# Editing an antibody Fv against a Paraburkholderia glutaredoxin

The site on this glutaredoxin family protein from Paraburkholderia posed a mixed chemical problem. Acidic side chains, which are costly to bury without partners, lay among nonpolar and aromatic groups that favor being covered. An antibody would have to accommodate both with the same loops.

Target: MQTRTKPPRLVLYGRAWCHLCDDMHAALAPLAAAAGAQIEVIDVDSDPAFQALYDELVPVLLGDGVELCHYHLDEARVRAALGLGV

Starting Fv: VH: QVQLVQSGAEVKKPGASVKVSCRASGYTFTDHRLHWVRQAPGQGLEWMGWSRAKVGFTNYTQKFQGRVTLTTDTSINTAYMELSRLRPDDTAVYYCARSFRDPGRPPRLDPWGQGTLVTVSS VL: QSVLTQPPSASGSPGQSVTISCTGTSNGLGGYNYVSWYQHHPGKAPKLMIYEDSKRPSGVPDRFSGSKSGNTASLTVSGLQAEDEADYYCNSLLDPLTRVFGGGTKLTVL

This is the structural model for those sequences.
């Protein structure tokens, strides 16, 4: 059981019809569950500002506004951000 | 046919400015970033920055901060790179290139414009 | 210096194979960043030869191939021909908003 402070806010920028996005979400879900963290999924096409920043980078995962990984889940980095063990 | 056609060669004095155009055809201009890359004589390719027409976002390397302006005119599907306060070491061939991706995949630079020689001489 | 390191030159005889390396500093190419390769003949536009580490665009001969292992990407040109004499550049993300080219490799066909 982790004894750390509140887990970081996880934001996953993605889009419809995106296999990489689906794969990252599937890989992230068990890690978020283990840490009691919620995943906010944002469609980059819902806002021109998101599209301009992330259109070529999706999927991109942020923790507390800091990029953890893009295209593929970096499990080690995500575990560290969530306070989970190796 | 997807195509990028650039403006012609320029000869400039140090301290002047140059504005290179890149006209796009065969794709939806506003859907893609357009990158600028230069090659000075005897040097490799140097990435300068990109612009995105739809929302007017741009990004450039710190080396060019304060000297480069990237703009677009969507009515004629044309991107512009303006470089000010020119120095002799800005002599280079300047290329535009489209950032293209398949859905859900990472991008690549394809196609490229034919290049624009800018010569800066005192 | 570029964060992507290429040898400055490579050479081979017609019909042989040559491999050009592109190595990132730290973890720049490892794991999740993709590499593209560009051929540049003097006086012409650069041409995309390989994208997504190993994919070949339509119209690029299958004697051009790419791979990536760990922090090193490789472009292999087999069955060398005189027209393959050119500069070759790798390219990848530096961060979400920027891209970087390797220093380039001049390929000479002997």
């Amino acid at each position: 059981m982790q004894t750390r402070t509140k887990p970081p806010r996880l934001v996953l920028y993605g889009r419809a019809w995106c296999h990489l996005c689906d794969d990252m979400h599937a890989a992230l879900a068990p890690l978020a569950a283990a840490a009691g963290a919620q995943i906010e999924v944002i469609d980059v096409d819902s806002d021109p500002a998101f599209q301009a920043l992330y259109d070529e980078l999706v999927p991109v995962l942020l923790g507390d506004g800091v990029e953890l990984c893009h295209y593929h889940l970096d499990e080690a980095r995500v575990r560290a951000a969530l306070g989970l063990g190796v | 046919q997807v195509q990028l056609v650039q403006s012609g060669a320029e000869v400039k004095k140090p301290g002047a400015s140059v504005k290179v155009s890149c006209r796009a055809s065969g794709y939806t201009f506003t859907d893609h970033r357009l990158h600028w890359v230069r090659q000075a004589p005897g040097q490799g390719l140097e990435w300068m920055g990109w612009s995105r027409a739809k929302v007017g976002f741009t990004n450039y390397t710190q080396k060019f901060q304060g000297r480069v302006t990237l703009t677009t005119d969507t009515s004629i599907n044309t991107a512009y790179m303006e470089l000010s306060r020119l120095r002799p070491d800005d002599t280079a061939v300047y290329y535009c290139a489209r950032s293209f991706r398949d859905p859900g995949r990472p991008p690549r630079l394809d196609p490229w414009g034919q290049g624009t020689l800018v010569t800066v001489s005192s | 210096q570029s964060v992507l390191t290429q040898p400055p030159s490579a050479s081979g005889s017609p019909g042989q194979s040559v491999t050009i390396s592109c190595t990132g500093t730290s973890n720049g190419l490892g794991g999740y960043n993709y590499v593209s390769w560009y051929q540049h003949h003097p006086g012409k536009a650069p041409k995309l030869m390989i994208y997504e580490d190993s994919k070949r665009p339509s119209g690029v001969p299958d004697r051009f191939s790419g791979s990536k292992s760990g922090n090193t990407a490789s472009l292999t040109v087999s069955g060398l021909q005189a027209e393959d004499e050119a500069d070759y550049y790798c390219n990848s993300l530096l961060d979400p908003l920027t891209r970087v080219f390797g220093g380039g490799t001049k390929l000479t066909v002997l």

All structures and outcomes here came from prediction, not experiment. Numbering is sequential along each chain, rather than by an antibody scheme. The starting design, the first running best, could not be placed reliably on the target.

## Trial 1: heavy Arg33Lys, light Tyr32Arg, light Pro96Ile

With these edits in CDR-H1, L1 and L3, the binder was predicted to grip the target worse. Neither version had a dependable binding position, so contacts offered no explanation. The edits were dropped.

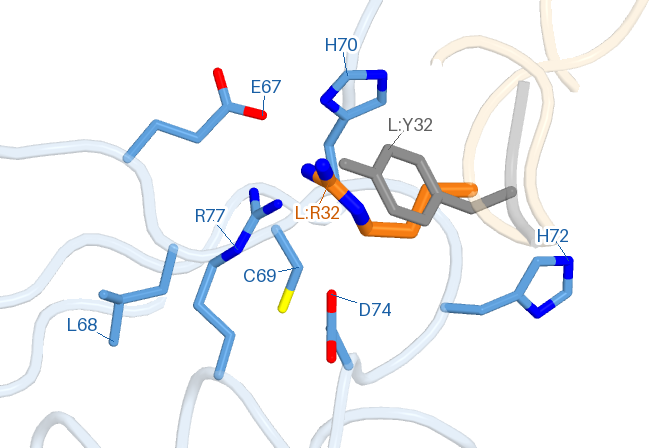
Light Tyr32Arg with target Glu67, His70, His72 and Asp74, the old side chain in gray, the new in orange and target residues in blue. These views use one predicted model apiece and draw its polar contacts as dashes; a bond that most other predictions lack is treated as absent in the text.

## Trial 2: heavy Arg33His, light Tyr32Trp

The model said this CDR-H1 and L1 pair weakened the interface. Histidine gave up a dependable positive charge and tryptophan added bulk, but with placement still uncertain, neither could be blamed. The start remained the running best.

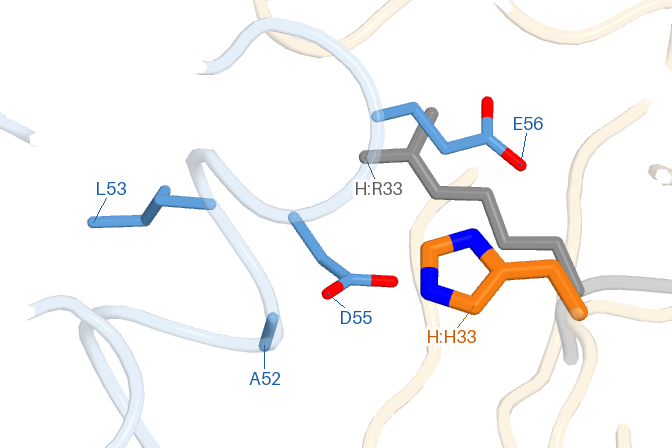
Heavy Arg33His with target Ala52, Leu53, Asp55 and Glu56.

## Trial 3: heavy Pro107Phe, light Tyr34Ser

By prediction, this variant may well have bound less tightly than the running best. It exchanged a rigid CDR-H3 proline for an aromatic residue and removed a ring from CDR-L1. No trustworthy contacts emerged, and it was discarded.

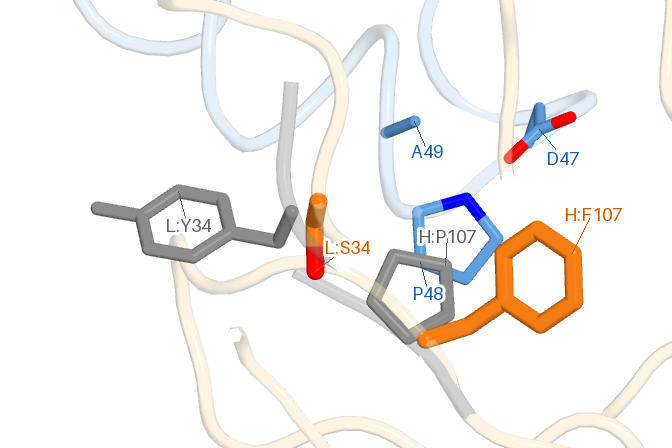
Heavy Pro107Phe and light Tyr34Ser with target Asp47, Pro48 and Ala49, the old binder laid onto the new pose.

## Trial 4: heavy Arg52Phe, light Pro57Ala

With these edits, the binder was predicted to grip far better, and both were carried forward. A defined interface appeared, with heavy Phe52 in CDR-H2 resting against target Gln51 and Asp55. Light Ala57 in CDR-L2 made no consistent contact. A flat ring may have fitted this helix end better than a long, flexible cation, although an indirect contribution from the alanine could not be excluded.

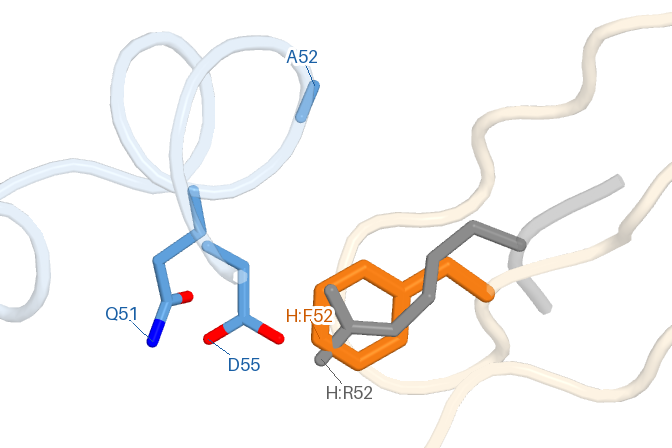
Heavy Arg52Phe with target Gln51, Ala52 and Asp55.

## Trial 5: heavy Phe57Ile, heavy Pro106Gln

The model said these edits weakened the interface, and they were dropped. In CDR-H2, heavy Ile57 lay against target Ala52 as phenylalanine had. In CDR-H3, heavy Gln106 kept proline's contact with target Tyr71 and added a hydrogen bond to it. However, heavy Val55 lost target Ala52, and heavy Arg105 lost target Leu20. The new bond apparently did not repay that packing.

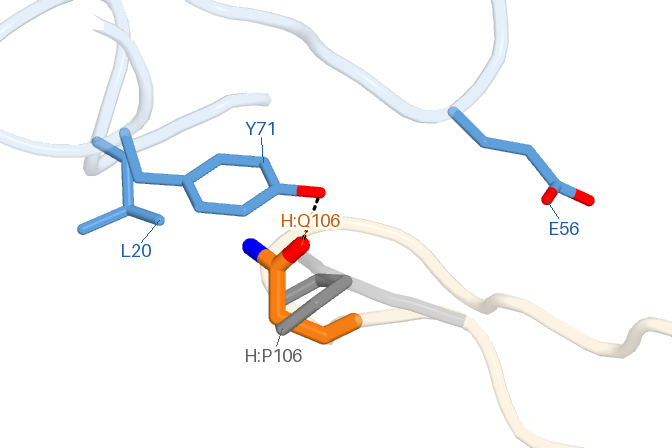
Heavy Pro106Gln with target Leu20, Glu56 and Tyr71.

## Trial 6: heavy Phe57Lys, light Tyr32Arg

In the prediction, this variant may well have bound more tightly than the running best, which it replaced. Heavy Lys57 only grazed target Ala52, where phenylalanine had packed, while light Arg32 took over tyrosine's contact with target His72. These contacts did not explain the gain. Added positive charge may have suited an acidic surface, but neither edit formed a salt bridge.

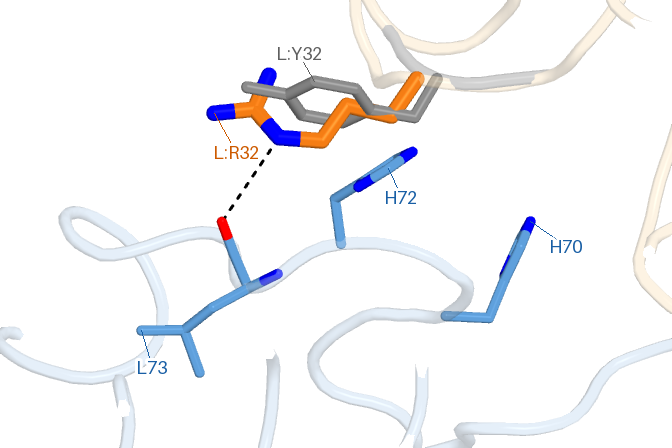
Light Tyr32Arg with target His70, His72 and Leu73.

## Trial 7: heavy Pro103Glu, heavy Arg105Asn, light Leu94Ala

With these CDR-H3 and L3 edits, the binder was expected to grip better, and all three were kept. Heavy Glu103 brushed target Trp17 as proline had, heavy Asn105 touched target Leu20 less than arginine had, and light position 94 still made no stable contact.

The gains lay elsewhere. Heavy Arg33 hydrogen-bonded to the backbone of target Gln51, and heavy His35 to target Glu56. Heavy Arg101 gave up a backbone bond to target Asp55 and settled against target Arg15. The loops may have reseated, supplying the acidic Glu56 with another partner.

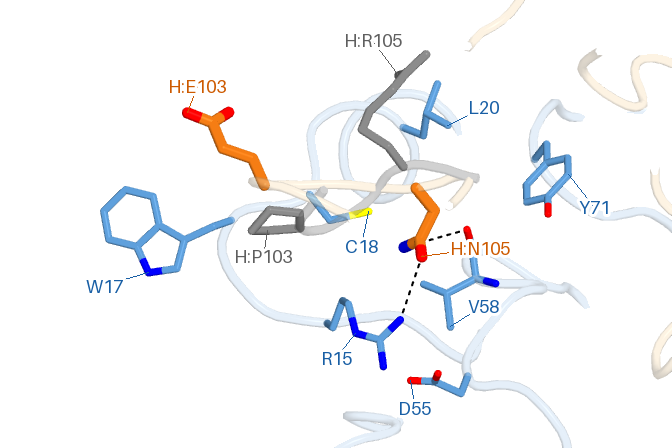
Heavy Arg105Asn and Pro103Glu with target Arg15, Trp17, Leu20 and Asp55.

## Trial 8: heavy Phe52Asn, heavy Pro106Tyr

The model said this pair greatly weakened the interface, and it was rejected. Heavy Asn52 barely reached target Asp55 and lost the ring's contact with Gln51. Heavy Tyr106 hydrogen-bonded to target His72 but abandoned proline's packing on Leu20 and Tyr71.

Heavy Arg33 gained a salt bridge to target Asp55, while heavy His35, Val55 and Arg101 lost their contacts with target Glu56, Ala52 and Arg15, respectively. Again, new polar bonds seemed a poor exchange for close fit.

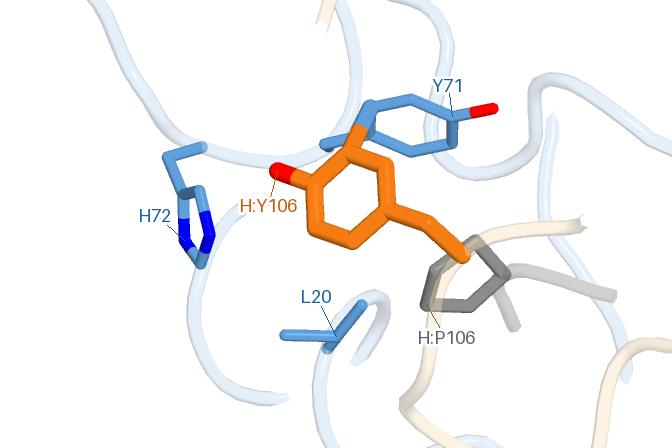
Heavy Pro106Tyr with target Leu20, Tyr71 and His72.

## Trial 9: heavy Arg33Lys, light Arg99Leu

As modelled, this variant may well have bound far less tightly than the running best. Both arginines had formed salt bridges with target Glu56, and heavy Arg33 had also bonded to the backbone of target Gln51 and Ala52. The variant lost any reliable placement and was dropped. Lysine offers fewer hydrogen-bond donors and leucine's side chain none, so either could have left the acid short of partners.

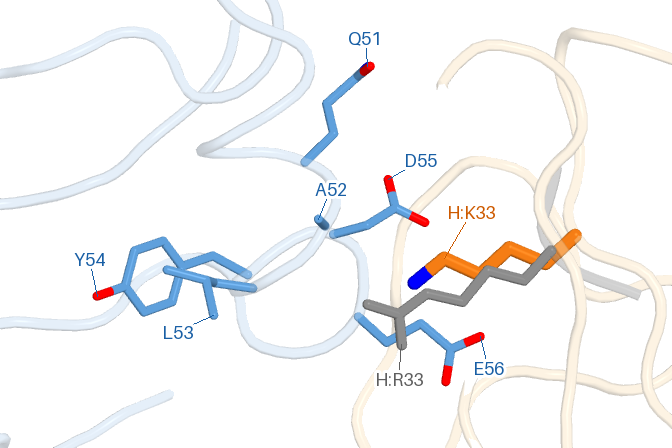
Heavy Arg33Lys with target Gln51, Ala52 and Glu56, the variant laid onto the earlier design's pose.

## Trial 10: heavy Asn105Arg, light Leu93Arg

With these edits, the binder was predicted to grip far worse, and neither was kept. Heavy Asn105 had skimmed target Leu20, and light Leu93 in CDR-L3 had packed against target Tyr71. Afterwards, the binding position was uncertain. Since arginine at heavy 105 had been compatible with earlier interfaces, the charge replacing leucine was the likelier cause.

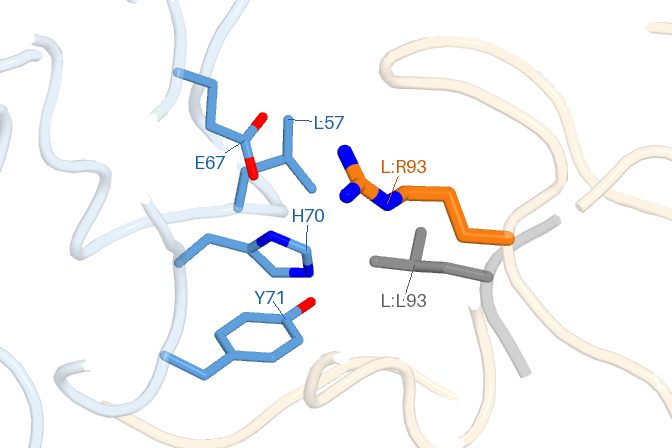
Light Leu93Arg with target Leu57, Glu67, His70 and Tyr71.

## Trial 11: heavy Lys54Asn, heavy Ser99Tyr, light Leu93Trp

The model said these edits sharply weakened the interface, and they were discarded. Heavy Lys54 in CDR-H2 had hardly touched target Gln51, but heavy Ser99 in CDR-H3 had hydrogen-bonded to target Glu56, and light Leu93 had met target Tyr71. No dependable arrangement survived. Either large ring could have crowded a space suited to a smaller residue.

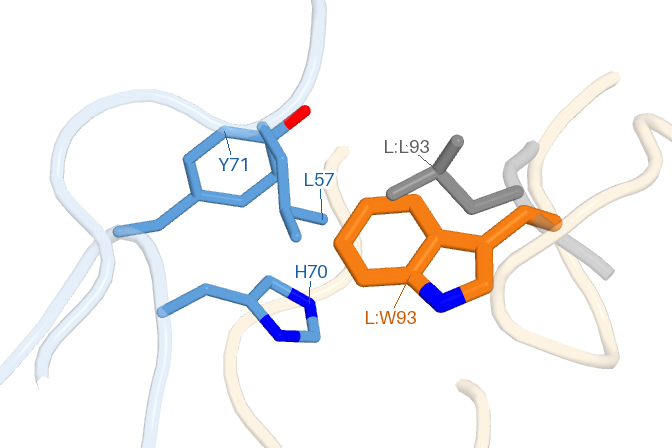
Light Leu93Trp with target Leu57, His70 and Tyr71, the variant laid onto the earlier design's pose.

## Trial 12: heavy Glu103Ile, heavy Asn105Phe, light Arg32Leu

Computationally, this variant may well have bound less tightly than the running best, which stood. Heavy Ile103 packed more fully on target Trp17, heavy Phe105 still only brushed target Leu20, and light Leu32 lost arginine's contact with target His72. The contacts that heavy Arg33, His35 and Arg101 had gained in trial 7 disappeared, and Arg101 returned to the backbone of target Asp55. Extra hydrophobicity brought no apparent net benefit.

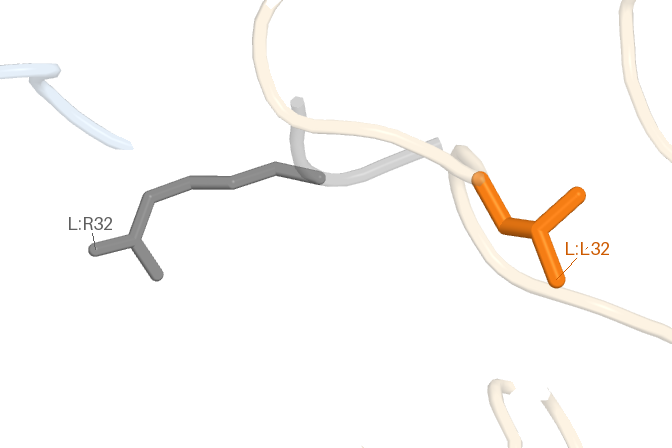
Light Arg32Leu, with the old binder laid onto the new pose and no target residue close enough to draw.

## Trial 13: heavy Asn105Glu, light Arg32Asn, light Asn33Asp

With these edits, the binder was predicted to grip about the same, so the running best was retained. Heavy Glu105 lost the faint touch on target Leu20. In CDR-L1, light Asn32 kept contact with target His72 and added bonds to the backbone of His70 and His72, while light Asp33 preserved the bond to target His70.

The trial 7 gains vanished again, with heavy Arg101 contacting target Asp55's backbone and Glu56. The new bonds may have offset those losses.

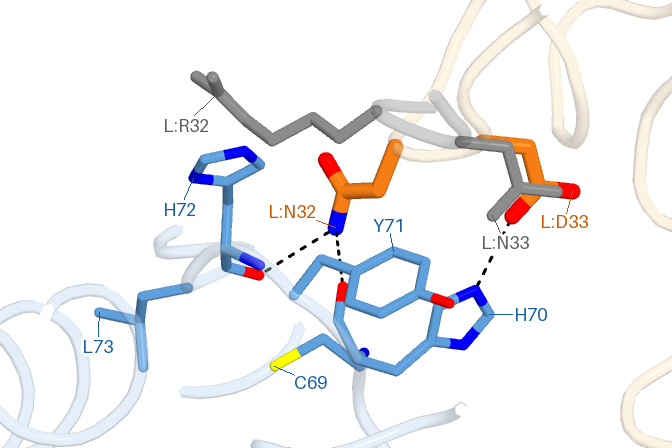
Light Arg32Asn and Asn33Asp with target His70, Tyr71 and His72.

## Trial 14: light Arg32Asp, light Tyr34Gln

The model said this pair left the interface about as strong, and it was not adopted. Light Asp32 left target His72 to pack on Cys69 and His70, bond to the His70 backbone and form a salt bridge with Arg77. It also approached the like charges of target Glu67 and Asp74. Light Gln34 kept tyrosine's contact with target Tyr71 and its bond to His72, but lost packing on Leu20 and His72. Gains and costs plausibly cancelled.

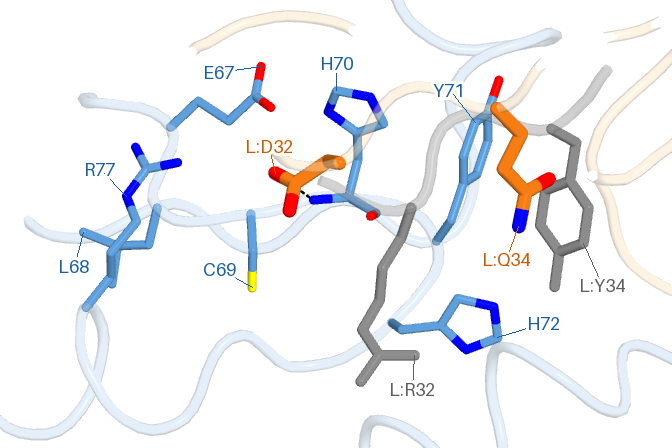
Light Arg32Asp and Tyr34Gln with target Glu67, His70, Tyr71, His72 and Arg77.

## Trial 15: heavy Lys57Leu, heavy Asn105Asp

By prediction, this variant may well have bound far less tightly than the running best, and it was dropped. Heavy Leu57 packed on target Ala52, as lysine by now did, and heavy Asp105 lost target Leu20. The trial 7 gains disappeared, and heavy Arg101 regained the backbone of target Asp55. Trial 13 had tolerated similar losses and an acid at heavy 105, so these alone did not explain the large decline. Removing lysine's charge may have contributed.

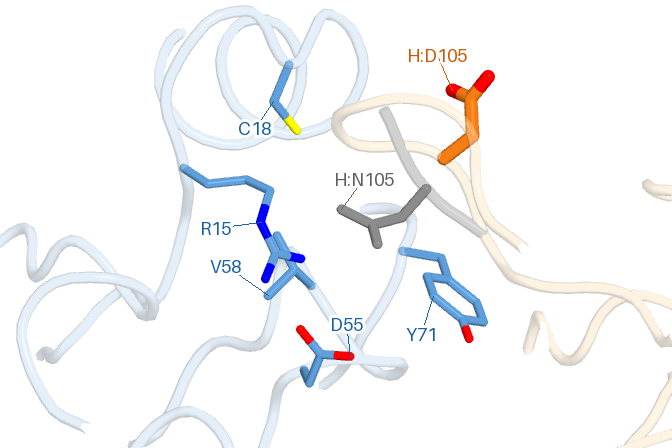
Heavy Asn105Asp with target Arg15, Cys18, Asp55 and Tyr71.

## The final design

The trial 7 design was the overall best, with a confidently modelled interface and far better predicted binding than the start. It carried heavy Arg52Phe, Phe57Lys, Pro103Glu and Arg105Asn, and light Tyr32Arg, Pro57Ala and Leu94Ala.

Final Fv: VH: QVQLVQSGAEVKKPGASVKVSCRASGYTFTDHRLHWVRQAPGQGLEWMGWSFAKVGKTNYTQKFQGRVTLTTDTSINTAYMELSRLRPDDTAVYYCARSFRDEGNPPRLDPWGQGTLVTVSS VL: QSVLTQPPSASGSPGQSVTISCTGTSNGLGGRNYVSWYQHHPGKAPKLMIYEDSKRASGVPDRFSGSKSGNTASLTVSGLQAEDEADYYCNSLADPLTRVFGGGTKLTVL

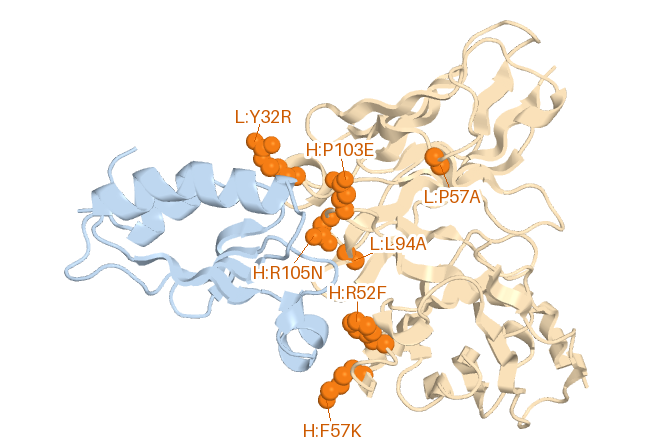
The final complex, with the target pale blue, the binder pale orange and side chains that differ from the start as orange spheres.

## What the predictions favored

The predictions favored surrounding target Glu56 with cations and hydrogen-bond donors: heavy Arg33, His35 and Ser99, and light Arg99. Heavy Arg101 supplied a salt bridge to neighboring target Asp55.

Around that center, they favored close packing. Heavy Phe52 laid a ring against target Gln51 and Asp55, heavy Val55 and Lys57 met target Ala52, and light Pro96 and Leu97 covered target Leu57 and Leu53. Compact, nonpolar heavy Pro106 and light Leu93 joined light Tyr34 against target Tyr71. Beside target His70 and His72, light position 32 accepted polar residues of either charge.

Since edits always came in groups, individual preferences remained inferences. The predictions argued against stripping partners from target Glu56, putting large rings at heavy 99 or light 93, placing charge at light 93, and trading the packing of heavy Phe52 and Pro106 for isolated hydrogen bonds.